# Designing a minibinder for biotin carboxyl carrier protein

The surface this binder covers has two parts. One is a largely nonpolar face formed by the target's N-terminal helix and neighboring strands. The other, in the C-terminal region, mixes nonpolar and acidic residues on strands and loops. The target is the biotin carboxyl carrier protein of acetyl-CoA carboxylase from Lactobacillaceae.

Target sequence: MELKDIQNLMDQFEDSNVRELKIDDDNFHLYLSKNKKNNAVSVNKENTNPSTETTPAKTVSEKQTPPTENDAAIKAPIVGVVYLQAKPNQPPYVKVGDHIKAGDTVCVIEAMKMMTEVKSKIAGTVTAINVDNEDLVEVDQPLISVKED

Starting binder, 93 residues: GFEMIRQLFIMFYQIMIRQAERYIEMAEENGMTRLANLFRRLRRLAQDELRELQNATGLSDEEAARYYAEKFPRMRFLNFILRELIKVFRRNQ

Predicted complex (target, then binder):
């Protein structure tokens, strides 16, 4: 998105006269109702599906690199900031083309001042890195695409 | 457990705020004042949401389910904005 578009969305979000906000993007779909007090009281059956509108987080700064083949993904186990290397001046844990085994650490996620290693549950060859270093990631966000052995 | 969901939302907003603070500093260092101001707006919005979540106590299971169903889209919106702002920063550095 361009900066003007982002600013406009933020203006709409903050505007008390705007009752709803909708984003339809190829990789992101959001509907937001800002004044649901009188609607929420009467709605019963339909509001059981908030999770169906949970789009897996689209990758920030990602190049829109969907899995092109029968690739599996290593997904974020928790929300946090991803680091692709153990230390700032070290090479990444993995790069495109590397072979990995089940149990290999592929990145770490920092949350609440704690580092959580992300370990592959699959063996295979890395086909894509779907995140940049220091990106904020959500639970189940695809981090690394792997062609399974 | 609604308390686990509440703690996850609180943690998510805390992380979002910290990320915004990092990008405010980096944008300022790169002379991107307009972008830094938008990261500040995002931080402020996330802080407001966090404060409301921290005050949302004593909810029944039905009230909590309804409350978090309404709050989840707001959290997703702010995260989307953060990611789009970061993309702009990376394109312009």
């Amino acid at each position: 998105m361009e900066l003007k578009d982002i600013q406009n969305l933020m203006d709409q979000f903050e505007d008390s006269n705007v009752r709803e906000l909708k984003i339809d993007d190829d990789n992101f779909h959001l509907y937001l109702s800002k004044n649901k007090k009188n609607n929420a009281v009467s709605v019963n059956k339909e509001n059981t599906n908030p999770s169906t509108e949970t789009t897996p987080a689209k990758t920030v700064s990602e190049k829109q690199t969907p899995p092109t083949e029968n690739d599996a993904a290593i997904k974020a186990p928790i929300v946090g900031v991803v680091y692709l290397q153990a230390k700032p001046n070290q090479p990444p844990y993995v790069k495109v083309g590397d072979h990995i085994k089940a149990g290999d650490t592929v990145c770490v996620i920092e949350a609440m001042k704690m580092m959580t290693e992300v370990k592959s549950k699959i063996a295979g060859t890395v086909t894509a890195i779907n995140v940049d270093n220091e990106d904020l990631v959500e639970v189940d966000q695809p981090l690394i695409s792997v062609k399974e052995d | 457990g609604f308390e686990m969901i509440r703690q996850l939302f609180i943690m998510f907003y805390q992380i979002m705020i910290r990320q915004a603070e990092r990008y405010i500093e980096m944008a300022e260092e790169n002379g991107m004042t307009r972008l830094a101001n938008l990261f500040r707006r995002l931080r402020r919005l996330a802080q407001d949401e966090l404060r409301e979540l921290q005050n949302a106590t004593g909810l029944s299971d039905e009230e909590a389910a309804r409350y978090y169903a309404e709050k989840f889209p707001r959290m997703r919106f702010l995260n989307f904005i953060l990611r789009e702002l970061i993309k702009v920063f990376r394109r312009n550095q």

All structures and outcomes here are computed predictions that no experiment has verified. Each candidate is made from the best design so far, called the parent, and compared with it.

## L35A and R76M

Binder L35, in helix 2, grazes target L3. Binder R76, in helix 3, lies against target F28 and L30 and hydrogen-bonds to the backbone of H29.

The L35A/R76M mutant looks like a step backward in the predictions, so the parent stays. The model cannot place it reliably on the target. Alanine may weaken the binder's own packing, and methionine cannot donate arginine's hydrogen bond, but their effects are not separable.

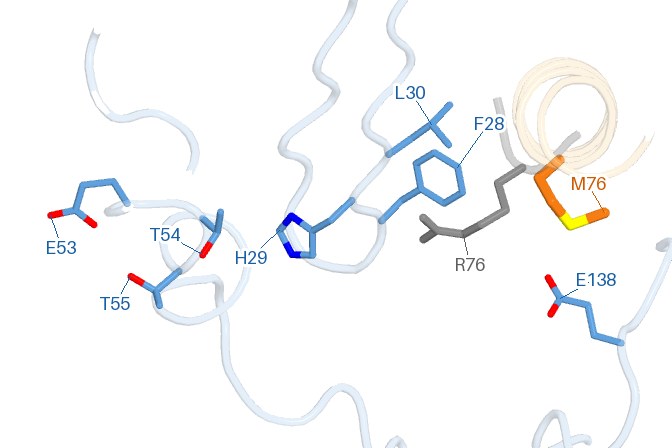
R76M near target F28, H29, L30 and E138, with the old side chain gray, the new one orange and target residues blue. Throughout, dashed lines are the polar contacts of just the one model drawn; only those that persist from model to model count as bonds in the text.

## L35K and L38Y

Both substitutions fall in binder helix 2, where L35 brushes target L3 and L38 rests on target L3 and Q7.

With this pair, the modelled association seems to deteriorate, and neither is kept. No dependable binding geometry emerges. A charge at a nonpolar site or a bulky ring against the target helix could be responsible.

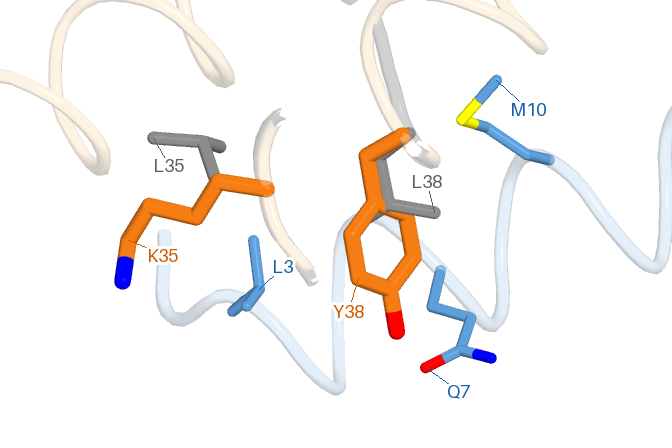
L35K and L38Y, overlaid on the parent's pose, beside target L3, Q7 and M10.

## Q19M and R83K

Binder Q19, in helix 1, touches target V81 and hydrogen-bonds to the backbone of E134. Binder R83, in helix 3, hydrogen-bonds to the backbone of target L136.

Following these substitutions, the binder is predicted to bind far more tightly, and it becomes the parent. M19 meets target L136, K83 lies against target D135, and binder N79 takes over the backbone bond to L136. Methionine plausibly suits the leucine surface and lysine the acidic one, though neither can be credited alone.

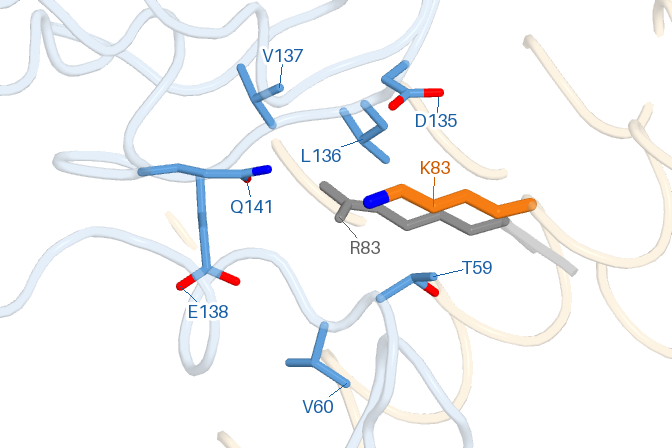
R83K beside target D135, L136, V137 and E138.

## R34E and E84H

Binder R34, in helix 2, contacts target L3 and hydrogen-bonds to Q7. Binder E84, in helix 3, sits against target M1 and I6 and hydrogen-bonds to the M1 backbone.

This mutant looks like an improvement in the model and is the new parent. E34 and H84 keep the packing without the hydrogen bonds. Binder K83 gains salt bridges to target D132 and D135, and binder Y23 hydrogen-bonds to target E134, so some of the benefit may be indirect.

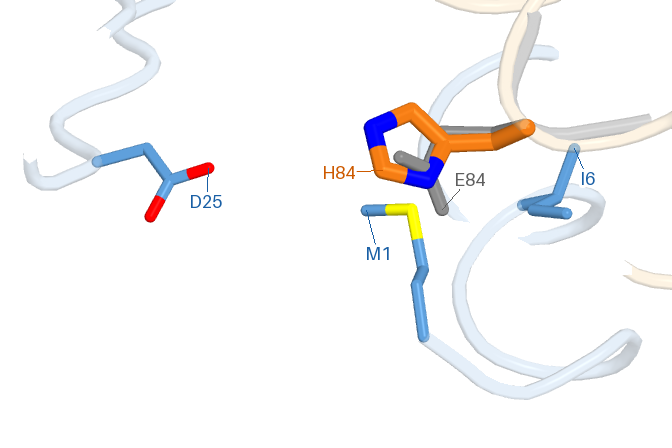
E84H with target M1, I6 and D25.

## H84E

This candidate restores glutamate in place of binder H84, which rests on target M1 and I6.

With H84E, the computed association deteriorates sharply, so histidine stays. Glutamate regains the M1 backbone bond but sits near target D25, and binder K83 loses its salt bridge to target D132. In this parent, repulsion between like charges probably outweighs the recovered hydrogen bond.

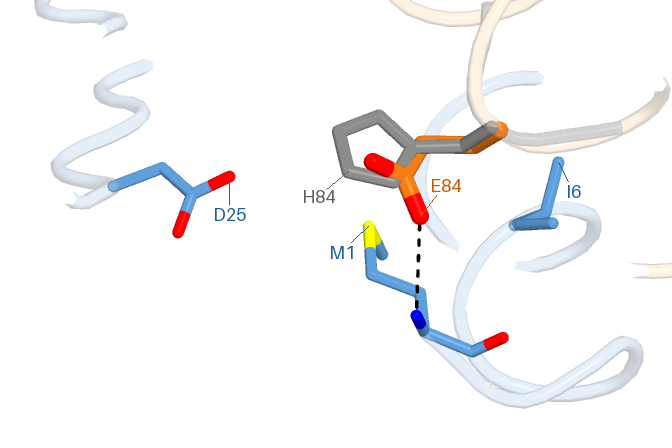
H84E with target M1, I6 and D25.

## R41M

Binder R41, in helix 2, lies along target M10 and forms salt bridges with D11 and E14.

Following R41M, the binder is expected to bind far less tightly, and arginine is retained. The mutant's placement is uncertain. Methionine can mimic arginine's nonpolar stem but has no charge to offer the acidic helix, which likely explains the loss.

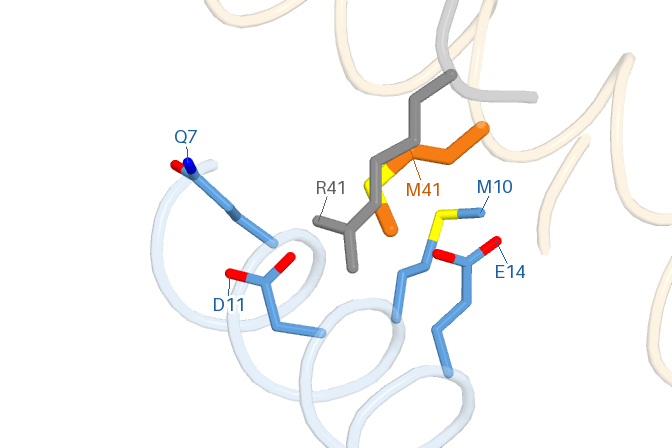
R41M near target Q7, M10, D11 and E14.

## L35F

Phenylalanine replaces binder L35, which only just reaches target L3.

Honestly, the L35F mutant looks like a wash in the predictions, and the parent stands. The ring settles onto target L3, while other contacts come and go: binder L42 gains target M10, but binder I81 and H84 lose target I6. These changes may cancel.

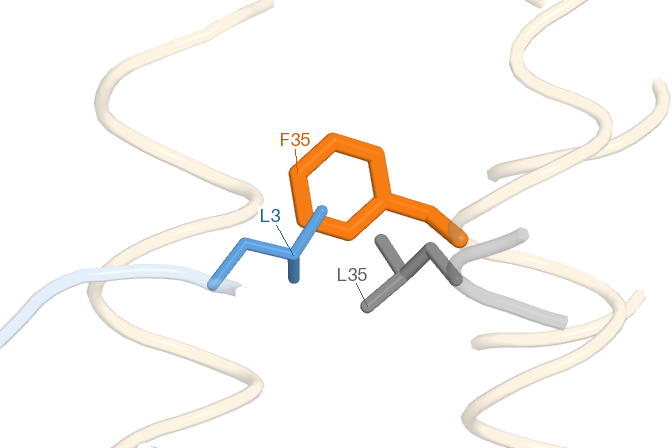
L35F beside target L3.

## L35F and F80V

L35F, near target L3, now accompanies a substitution in helix 3, where binder F80 nestles among target M1, I23 and F28.

With both, the predicted association deteriorates, and the candidate is dropped. The binder shifts. F35 again meets target L3, but V80 merely skims target E62. Since L35F alone is neutral, the likely cause is that valine cannot fill the space the ring leaves.

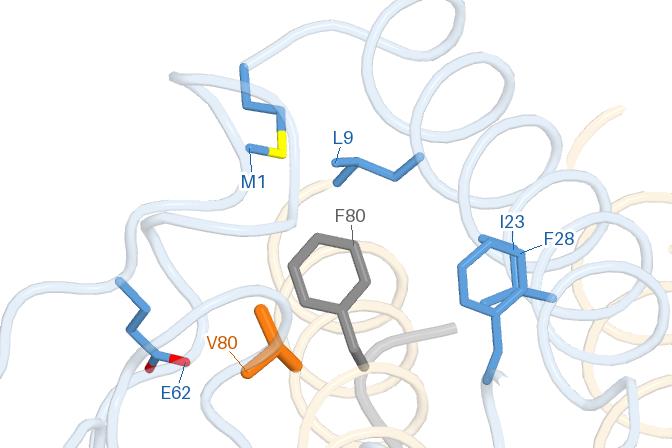
F80V with target M1, L9, I23, F28 and E62.

## R74S

Binder R74, in helix 3, leans on target F13 and L32.

Following R74S, the binder is predicted to bind about as tightly as the parent, which stays. Serine keeps the contact with target F13 but not L32, suggesting that arginine's length and charge are dispensable here.

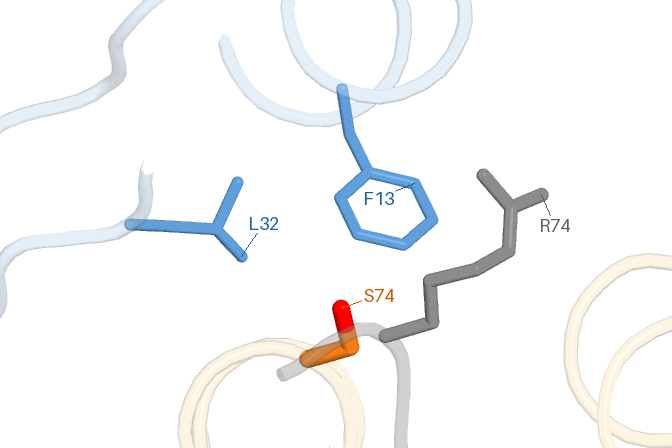
R74S beside target F13 and L32.

## R90G

Binder R90, late in helix 3, forms a salt bridge with target E134 and hydrogen-bonds to the backbone of N133.

The R90G mutant looks like a large step backward in the model and is set aside. Glycine makes no lasting contact, and binder K83 loses its bridge to target D132. The substitution probably removes an electrostatic anchor and may also loosen the helix.

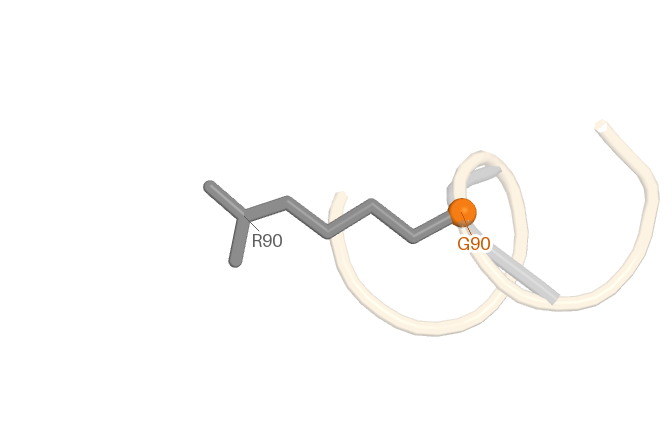
R90G, with the parent overlaid on the candidate's pose and no target residues drawn.

## L85A and R91F

In binder helix 3, L85 contacts target I6, and R91 hydrogen-bonds to the backbone of target M1.

With this pair, the modelled association seems to hold, and the parent is unchanged. A85 scarcely reaches target I6, and F91 finds no stable partner. Binder L38 trades target Q7 for I6 and M10, which may compensate.

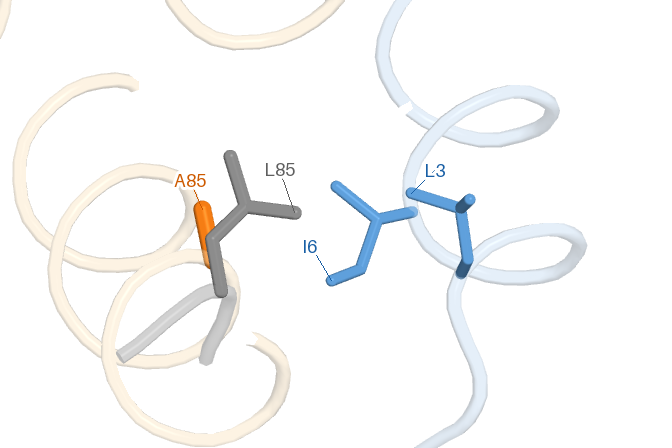
L85A near target L3 and I6.

## E49R and R74A

Binder E49, in helix 2, lightly touches target F13, while binder R74 covers target F13 and L32.

Following these substitutions, binding is predicted to be far weaker, and neither is carried forward. R49 still only brushes target F13, and A74 keeps F13 much as serine does. The contacts do not explain the drop. The tolerance for R74S casts suspicion on the charge reversal at 49, but no candidate isolates it.

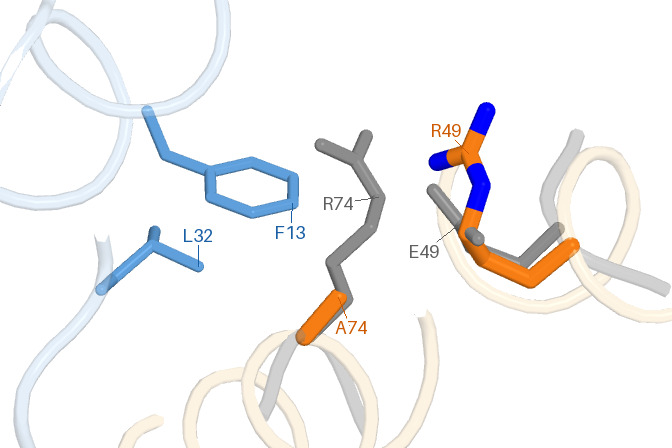
E49R and R74A with target F13 and L32.

## E49M and F77D

Binder E49 sits at the edge of target F13. Binder F77, in helix 3, is surrounded by target L9, F13, L21, I23 and L30.

This mutant looks like a major setback in the predictions and is discarded. The model finds no trustworthy arrangement for it. Burying a charged aspartate in that hydrophobic pocket is the likelier problem, although E49M may contribute.

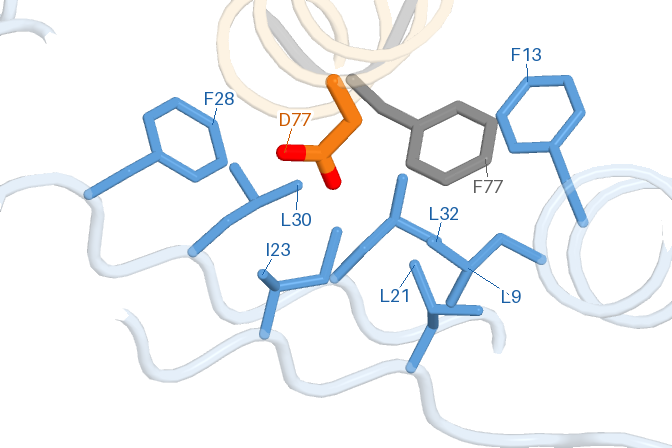
F77D, overlaid on the parent's pose, among target L9, F13, L21, I23 and L30.

## L8Q

Binder L8, in helix 1, makes glancing contact with target V79.

With L8Q, the computed association improves greatly, and this candidate becomes the parent. Q8 fits against target V79 and V139, although binder Y23 and F72 lose their contacts with target E134 and E138, respectively. Glutamine may lay its methylene groups on the valines while its amide stays hydrated, but that hardly accounts for so large a gain.

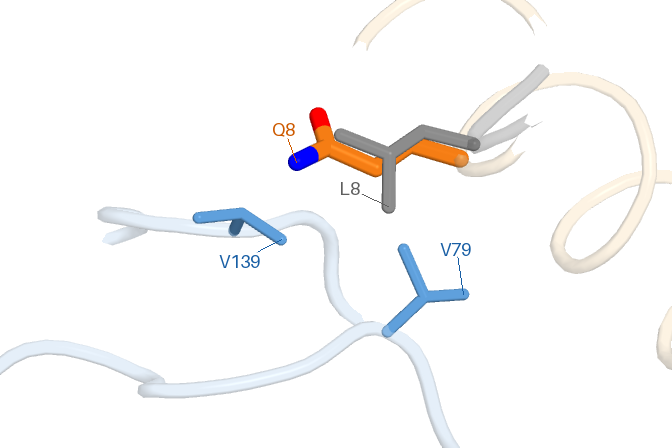
L8Q beside target V79 and V139.

## L45M and H84E

Binder L45, in helix 2, rests on target F13 and E14, and binder H84 on target M1 and I6.

Following this pair, the binder is expected to bind about as tightly as the parent, which is retained. M45 keeps leucine's partners, and E84 again bonds to the target M1 backbone while approaching D25. The earlier H84E penalty thus appears to depend on context. M45 or the inherited Q8 may offset it, though the contacts do not show how.

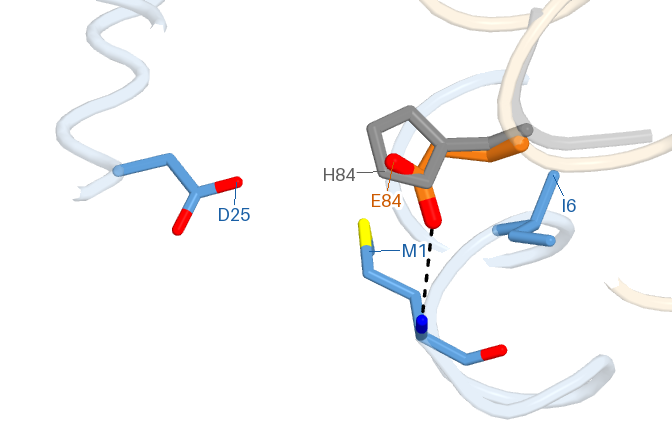
H84E near target M1, I6 and D25.

## R76I

In the current parent, binder R76 forms a salt bridge with target E138.

The R76I mutant looks like a step backward in the model, so arginine stays. Isoleucine contacts target F28 instead, and binder M75 also loses target E138. Nonpolar packing seems a poor exchange for arginine's polar interactions, consistent with the candidate carrying R76M.

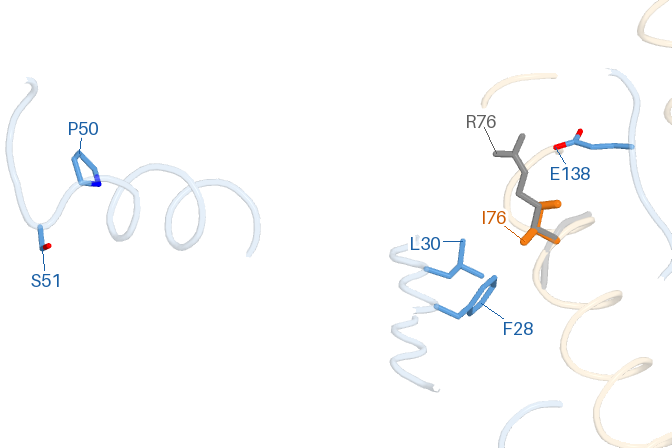
R76I with target F28, L30 and E138.

## What this target wants from a binder

The best design carries L8Q, Q19M, R34E, R83K and E84H. It is predicted to bind far better than the start, with a confidently modelled interface.

Final sequence: GFEMIRQQFIMFYQIMIRMAERYIEMAEENGMTELANLFRRLRRLAQDELRELQNATGLSDEEAARYYAEKFPRMRFLNFILKHLIKVFRRNQ

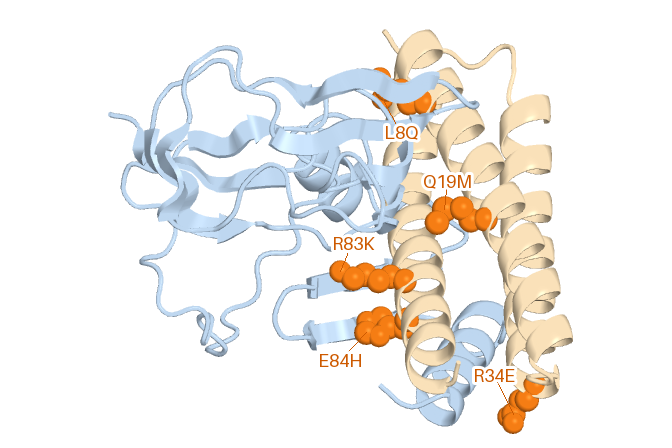
The final complex, with the target pale blue, the binder pale orange and side chains that differ from the start as orange spheres.

The predictions favor an aromatic center, with binder F77 and F80 filling the hydrophobic face between the target's N-terminal helix and strands. Around it, they favor positive side chains facing acids: binder R41 at target D11 and E14, R76 at target E138, K83 at target D132 and D135, and R90 at target E134.

On binder helix 1, glutamine is favored at 8, beside the target's valines. Binder M19, E34 and K83 belong to favorable pairs but are never tested alone. Histidine is the safer choice at 84, near target D25. Binder positions 35, 74, 85 and 91 tolerate some substitutions without benefit.

The predictions argue against shrinking or charging the aromatic center, removing the arginines at 41, 76 or 90, and combining E49R with R74A.